# Nanobody variants against a Bet v I/major latex protein domain

Target, a Bet v I/Major latex protein domain-containing protein from fabids: MAALTFTEEFTSTVEAKRLFTAMILEGDSLLPRLLPQVVKSIETIEGNGGPGTVKKLTFAEGQHVKHRIDALDKDNLTHSYTAIDGVILLDKFESIAYDIKFEATPGGGCKGTFVSKYFPKPDAEIKEEEIKEGKEKAAALYKVVEDYLVANPQACA

Starting nanobody (VHH): EVQLVESGGGVVQPGGSLRLSCAASGFTSNDPIMYWYRQAAGIERELIASINPLDITIYVDSVKGRFTISRDNSENTMYLQMNSLRAEDTGLYYCAALTIKLDGGSRPRRYWGQGTLVTVSS

Backbone model:
Amino acid sequence: MAALTFTEEFTSTVEAKRLFTAMILEGDSLLPRLLPQVVKSIETIEGNGGPGTVKKLTFAEGQHVKHRIDALDKDNLTHSYTAIDGVILLDKFESIAYDIKFEATPGGGCKGTFVSKYFPKPDAEIKEEEIKEGKEKAAALYKVVEDYLVANPQACA
Amino acid sequence: EVQLVESGGGVVQPGGSLRLSCAASGFTSNDPIMYWYRQAAGIERELIASINPLDITIYVDSVKGRFTISRDNSENTMYLQMNSLRAEDTGLYYCAALTIKLDGGSRPRRYWGQGTLVTVSS
């Protein structure tokens, strides 16, 4: 079954390296602190942080997602990972692959590009609003982190 | 309909204290993340403190040790205790709320109050 591909962009006044550091490099510790009502914990259950590493995200309601790291490039501020198990798959997807890039913008801000590929299970009935709601929730998470970084100019510097 | 109403602003001398309140109504379920922002004249609003549904708090460096955010769930009210006030704390203080869930049909929303003025002057 063909993959469904979506591209989302956002901009921020926060420097690209800071946002990448907060969301990607330090996300395991930062997200449970900033959003404990959403993210209870992020634990590495396999691997050492490089490609092939598996992380388990446990949500406040007790459900989980497992992400496999596919690529991480600190110099180019890119990251790829795949949701391979858990509630985000909605029993409709075998996996969801993500590619993320942060780019510096003139004036010191950032442009982020997020590409997601949804790989449906056979016979899955997919509602577009389910995907749209997930994207809106992710954007709200990024906004919480962005607000923190704006309030703390030295964080993730 | 969600409403946030701030109160407790006023004029205070440097070194003084004020306690701000934010009365919240209209939330139908789950506790939001609650925030205090401030806006000095000519400057964009800046987050200064937040408290989440588990009472975990975040403060910016400029207010750490001087300001305390808290809430009373039985009264649906959030507070900001401001001690050791300085001239640079002068501004309009806004209460805000964010509702977000990873499950369910609710979309994330951010709500704002109208603000309460704090003036620190001798």

The site on the target included a helical stretch from E129 to A151, with charged residues such as E133, E136 and K137 followed by the hydrophobic A140, L141, V144 and Y148. Beside it lay the R33 to V38 segment and a patch formed by F59, E61 and Q63.

All complexes were computed models, and the outcomes drawn from them were predictions rather than measurements. Each variant was made from, and compared with, the best design so far, and its mutations were carried forward only where stated. Mutations always refer to the binder, and numbering is sequential along each chain, with no antibody scheme.

## CDR1, CDR2 and the target's R33 to V38 segment

Y35->K made predicted binding far weaker. In the starting design this CDR1 tyrosine only grazed target V144, yet with lysine the binder could not be placed reliably. The ring may have supported the nanobody's own structure, or a charge may have been unwelcome beside a hydrophobic surface.

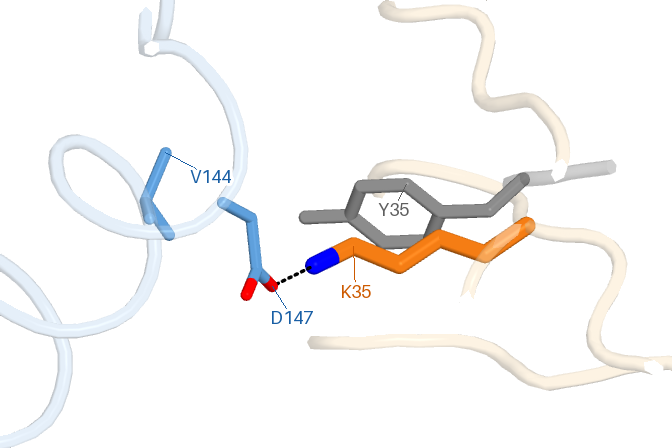
Y35->K near target V144 and D147, with the old side chain in gray, the new one in orange and target residues in blue. Dashes in these pictures mark polar contacts in a single prediction; a bond that most other predictions lack is treated as absent in the text.

With I33->T + I56->R, predicted affinity was about the same. In CDR1, threonine replaced packing against target Q37 with a hydrogen bond to it. In CDR2, where isoleucine had just brushed target R33, arginine brought a like charge close. CDR3 contacts also shifted, with both gains and losses, so the effects may have cancelled.

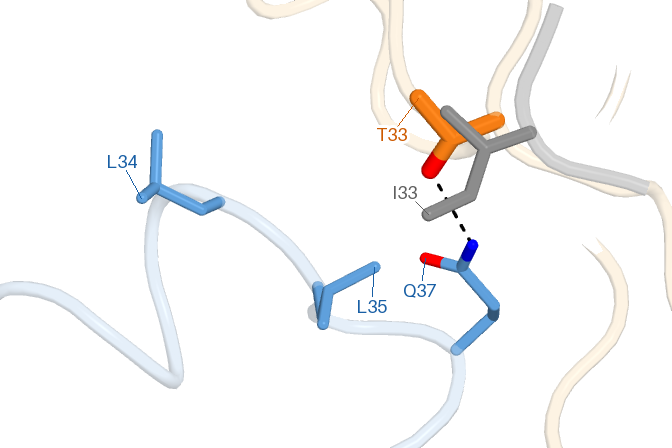
I33->T with target L34, L35 and Q37.

Predicted affinity fell sharply with N52->L + P53->Y. These CDR2 residues had rested against target P36 and Q37, respectively, and the variant had no dependable binding geometry. Larger side chains may not have fitted so near the target loop, though neither mutation was tested alone.

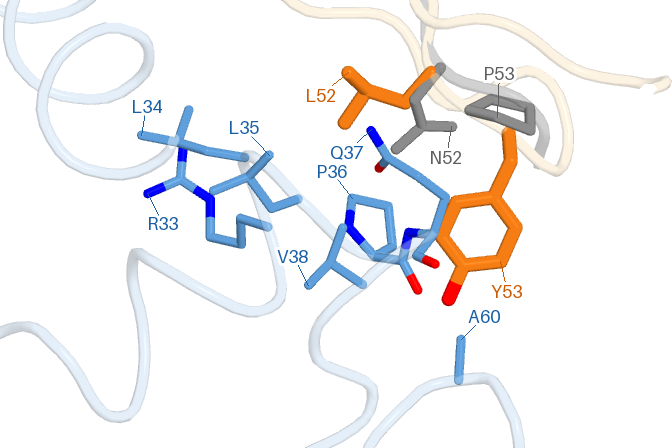
N52->L + P53->Y, laid onto the earlier design's pose, with target R33 through V38 and A60.

## CDR3 and CDR2 along the target's helix and loops

D103->V + G105->S, both in CDR3, gave far stronger predicted binding. The aspartate had held a negative charge near target E61, whereas valine lay against target F59, E61 and Q63. Serine formed a hydrogen bond to target E133, which glycine had hardly reached. Elsewhere, binder N52 and K64 gained hydrogen bonds to the target backbone, while binder R110 lost its salt bridge to target D147. Relief of repulsion, added packing and the serine's bond could all have contributed. This variant became the best design so far.

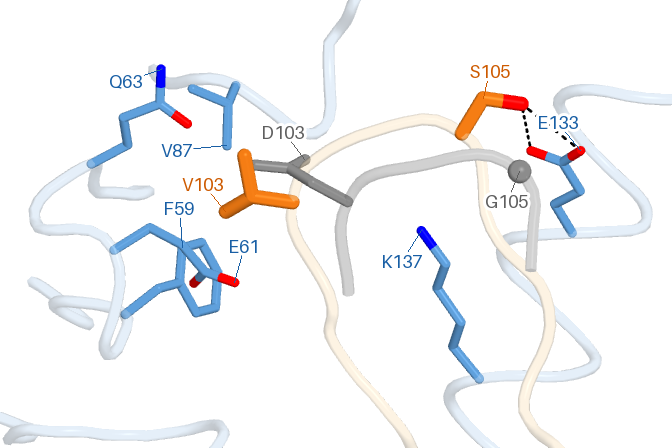
D103->V + G105->S with target F59, E61, Q63, V87, E133 and K137.

Predicted binding was weaker with S105->G + R110->F. Returning to glycine removed the hydrogen bond to target E133. Farther along CDR3, arginine had been in marginal contact with target K143, and phenylalanine found no lasting partner. The hydrogen bonds from binder N52 and K64 also disappeared. The result was consistent with a useful role for serine but did not isolate it.

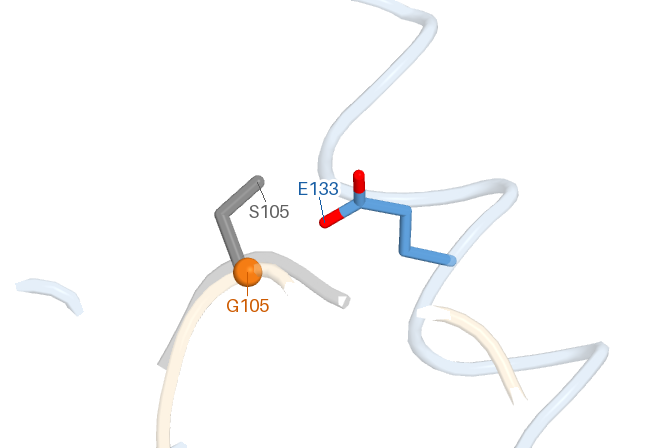
S105->G beside target E133.

P53->H lowered predicted affinity. The CDR2 proline had sat against both target P36 and Q37, and histidine kept only Q37. Next door, binder N52 lost its hydrogen bond to the backbone of target L34, suggesting that the compact, rigid proline helped position this part of CDR2.

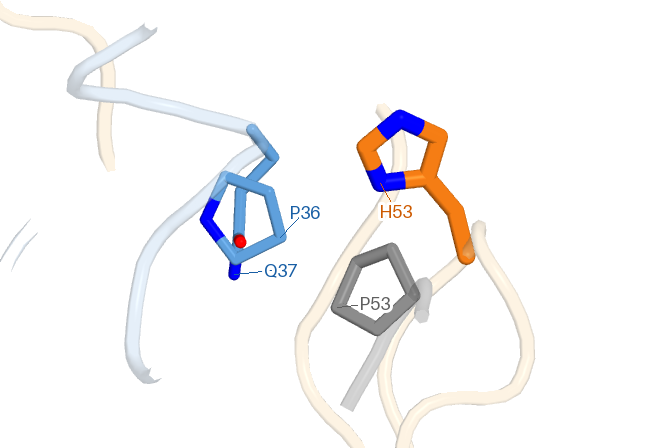
P53->H with target P36 and Q37.

I58->V + L102->W left predicted binding essentially unchanged. The shorter valine in CDR2 still met target Y148 but no longer A151. In CDR3, tryptophan preserved leucine's contacts with target V38, F59 and K137, including the backbone hydrogen bond to K137, and exchanged L141 for A138. This largely hydrophobic surface seemed to have room for a bigger residue, with no evident benefit.

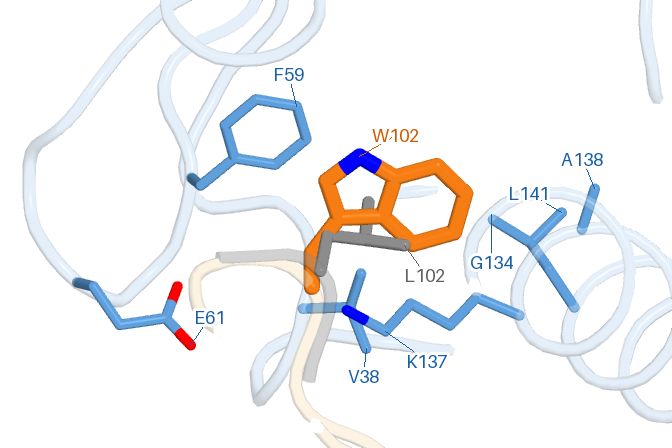
L102->W among target V38, F59, K137, A138 and L141.

For V103->L + R107->W, predicted affinity fell. Leucine reached target V87 but gave up F59, and its binder neighbor L102 lost contact with target V38 and L141. Tryptophan lay along target K132, E133 and E136 but could not replace arginine's salt bridges to E129 and E136, although it removed a like charge near K132. Either the altered packing or the lost charge pairing could have been responsible.

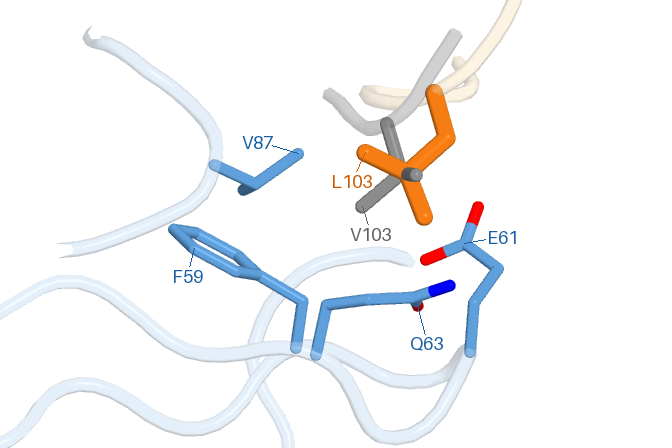
V103->L with target F59, E61, Q63 and V87.

L54->M + V103->M weakened predicted binding greatly. In CDR2, methionine met target P36 just as leucine had. At binder position 103, methionine repeated the previous variant's shift from target F59 to V87. That hinted that longer side chains suited this patch poorly, though a cost at position 54 could not be excluded.

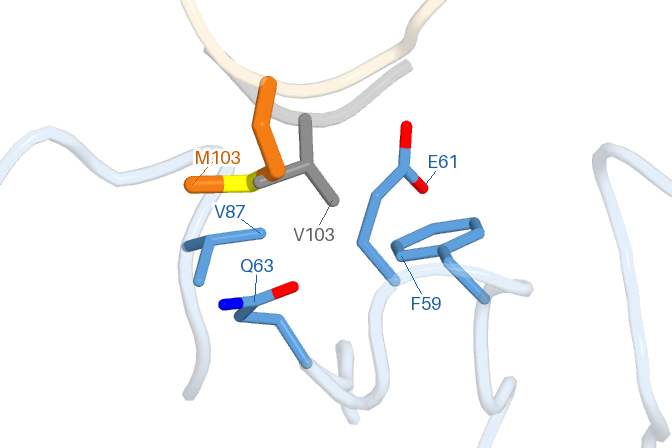
V103->M with target F59, E61, Q63 and V87.

## The CDR2 face and the CDR3 turn

Predicted affinity rose with I56->F. Isoleucine had leaned on target R33 alone, while phenylalanine also reached L34 and Y148. The broad aromatic ring probably helped by covering nonpolar surface between these parts of the target. The mutation was kept in the best design so far.

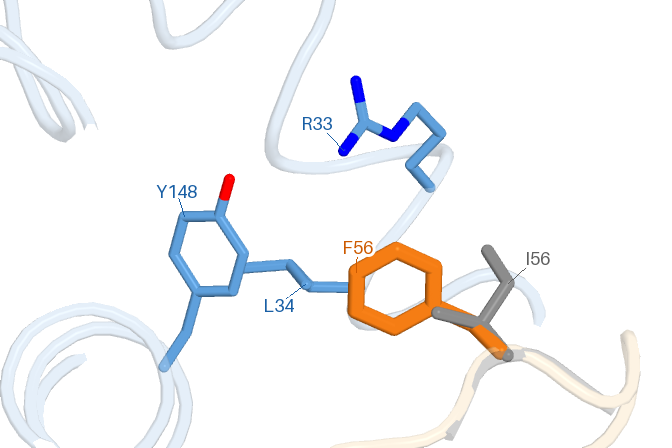
I56->F with target R33, L34 and Y148.

With G104->W, predicted binding was much weaker. The CDR3 glycine had made a backbone hydrogen bond to target K137. Tryptophan lost it and settled against target L90, and binder R107 lost its salt bridge to target E129. The loop probably depended on glycine's small size or backbone freedom to approach the helix.

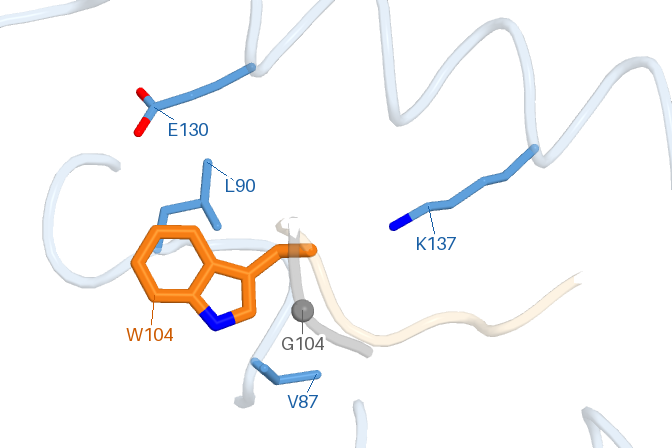
G104->W with target V87, L90, E130 and K137.

L54->K + S106->T strengthened predicted binding, and both mutations were carried forward. Lysine in CDR2 lay against target P36 as leucine had, and threonine in CDR3, like serine, only skimmed target E133 and K137. The contacts did not explain the gain or show which mutation supplied it.

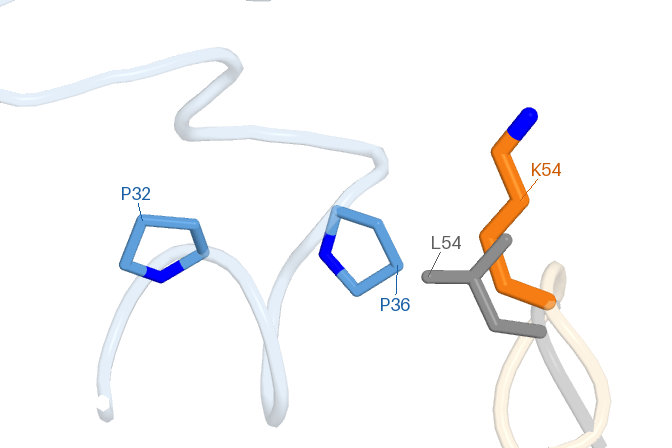
L54->K with target P32 and P36.

## CDR1 and its neighboring loops

P32->K made little difference to predicted affinity. Neither residue at this CDR1 position held a consistent contact with the target, which probably accounted for the tolerance. Elsewhere, binder P53 gained contact with target P36, and binder V60 lost contact with target A151.

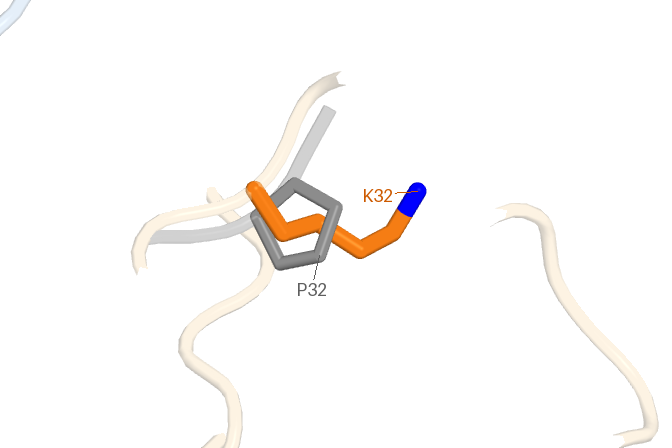
P32->K on the binder, with no target residue close enough to be drawn.

D31->S + P53->S gave weaker predicted binding. Binder position 31 stayed at the fringe of target Q37. At position 53, proline's packing against Q37 gave way to a glancing approach to target P36 and Q37. Given the earlier histidine result, loss of the proline was the likelier cause.

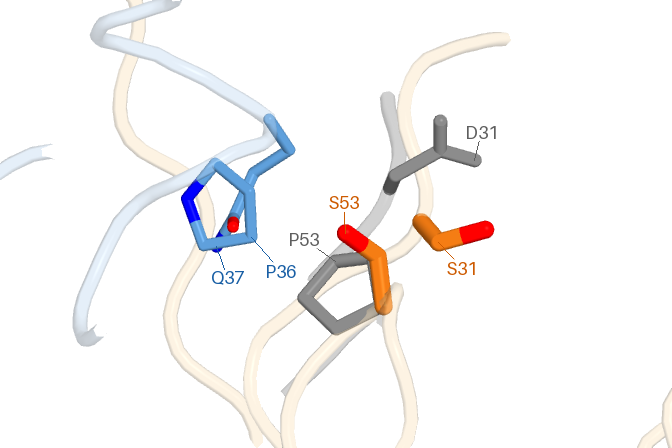
D31->S + P53->S with target P36 and Q37.

Predicted affinity fell steeply with F56->I + V103->T. Isoleucine lost the ring's contacts with target L34 and Y148 and scarcely reached R33. Threonine, similar in shape to valine but polar, stayed against target F59 and Q63 and formed hydrogen bonds to E61 and Q63. Undoing the gain at binder position 56 probably explained part of the fall. Burying a hydroxyl may have added to it, since new hydrogen bonds do not always repay those given up with water.

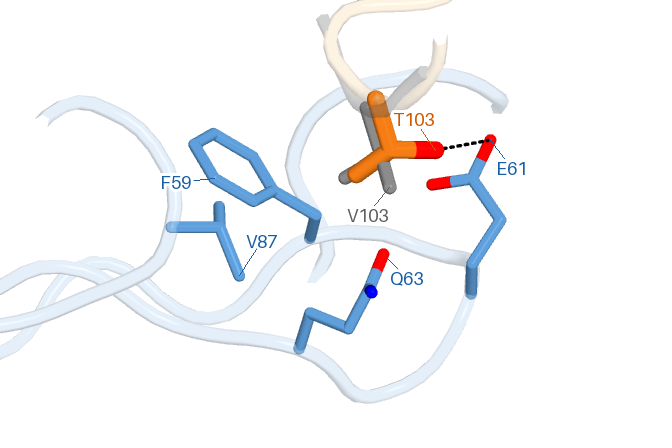
V103->T with target F59, E61, Q63 and V87.

S105->K + P108->S resulted in far weaker predicted binding. Lysine lost serine's hydrogen bond and, despite its complementary charge, only brushed target E130 and E133. Proline had fitted against target E136, K137 and A140, where its replacement made little contact. Binder L102, V103 and R107 each lost an interaction too, suggesting that CDR3 as a whole sat less well.

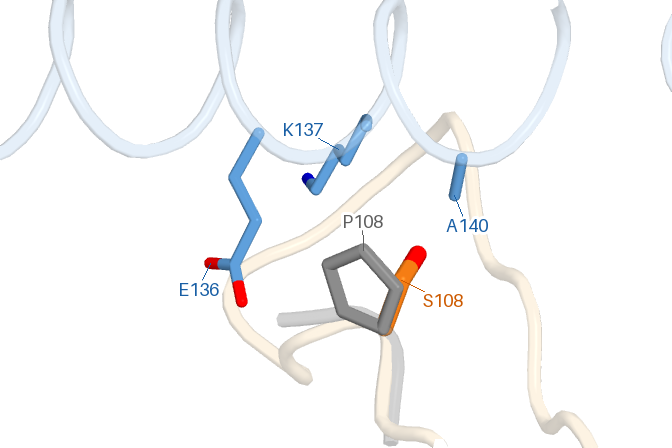
P108->S with target E136, K137 and A140.

I33->Y brought a large fall in predicted affinity. The CDR1 isoleucine had rested on target V144. Tyrosine instead met target L35, P36 and Q37 and formed a hydrogen bond to the Q37 backbone. The contacts alone did not explain so large a fall, but the bulky ring may have crowded that loop while leaving V144 less covered.

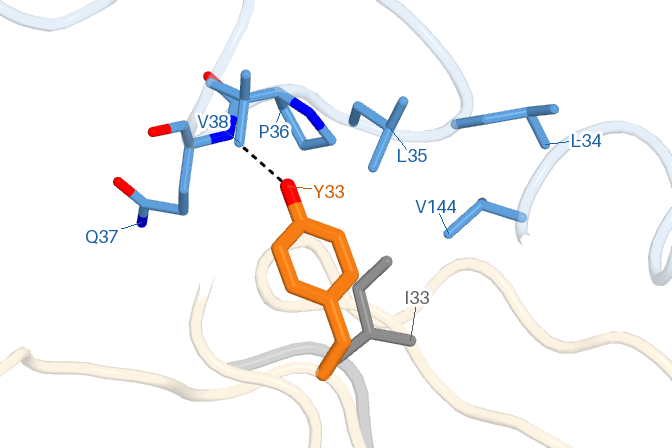
I33->Y with target L34 through V38 and V144.

## The whole interface

The best design overall carried L54->K + I56->F + D103->V + G105->S + S106->T. Its predicted binding was far stronger than that of the starting design, and its interface was modelled with confidence.

Final sequence: EVQLVESGGGVVQPGGSLRLSCAASGFTSNDPIMYWYRQAAGIERELIASINPKDFTIYVDSVKGRFTISRDNSENTMYLQMNSLRAEDTGLYYCAALTIKLVGSTRPRRYWGQGTLVTVSS

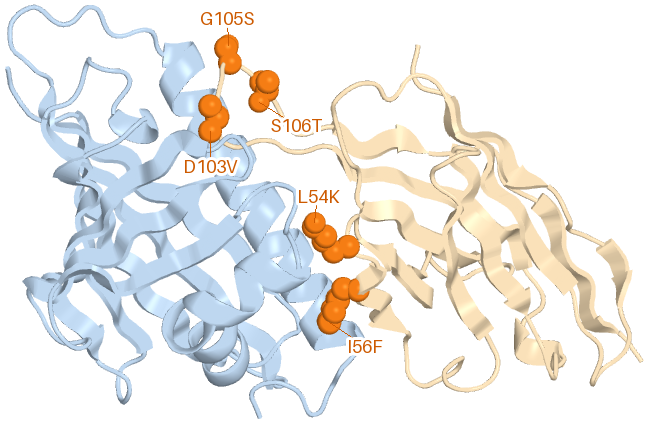
The final complex, with the target in pale blue, the binder in pale orange and side chains that differ from the start as orange spheres.

## What the target wants from a binder

The predictions favored a CDR3 with hydrophobic residues at 100 and 102 over target V38, F59, A140 and L141, and a short nonpolar valine at 103 against target F59, E61 and Q63. Along the target's charged helix, they favored binder G104 for its backbone bond to K137, S105 for its bond to E133, R107 opposite E129 and E136, and P108 for close packing. Among these positions only 104 was mutated alone, and 100 was never varied, so the other preferences were inferred from paired mutations or contacts.

In CDR2, the models favored N52 and P53 against the target's R33 to Q37 stretch, and an aromatic residue at 56 spanning target R33, L34 and Y148. Binder K54 and T106 were favored as a pair, for no evident reason. In CDR1, the preference was for tyrosine at 35 and a modest-sized side chain at 33, while position 32 tolerated lysine.

The predictions argued against bulky rings at binder positions 33, 53 and 104, and against lysine at 35. With less certainty, they also disfavored acidic, polar or longer side chains at 103, and replacing S105, R107 or P108. New contacts often failed to raise predicted affinity when existing ones were lost along the way.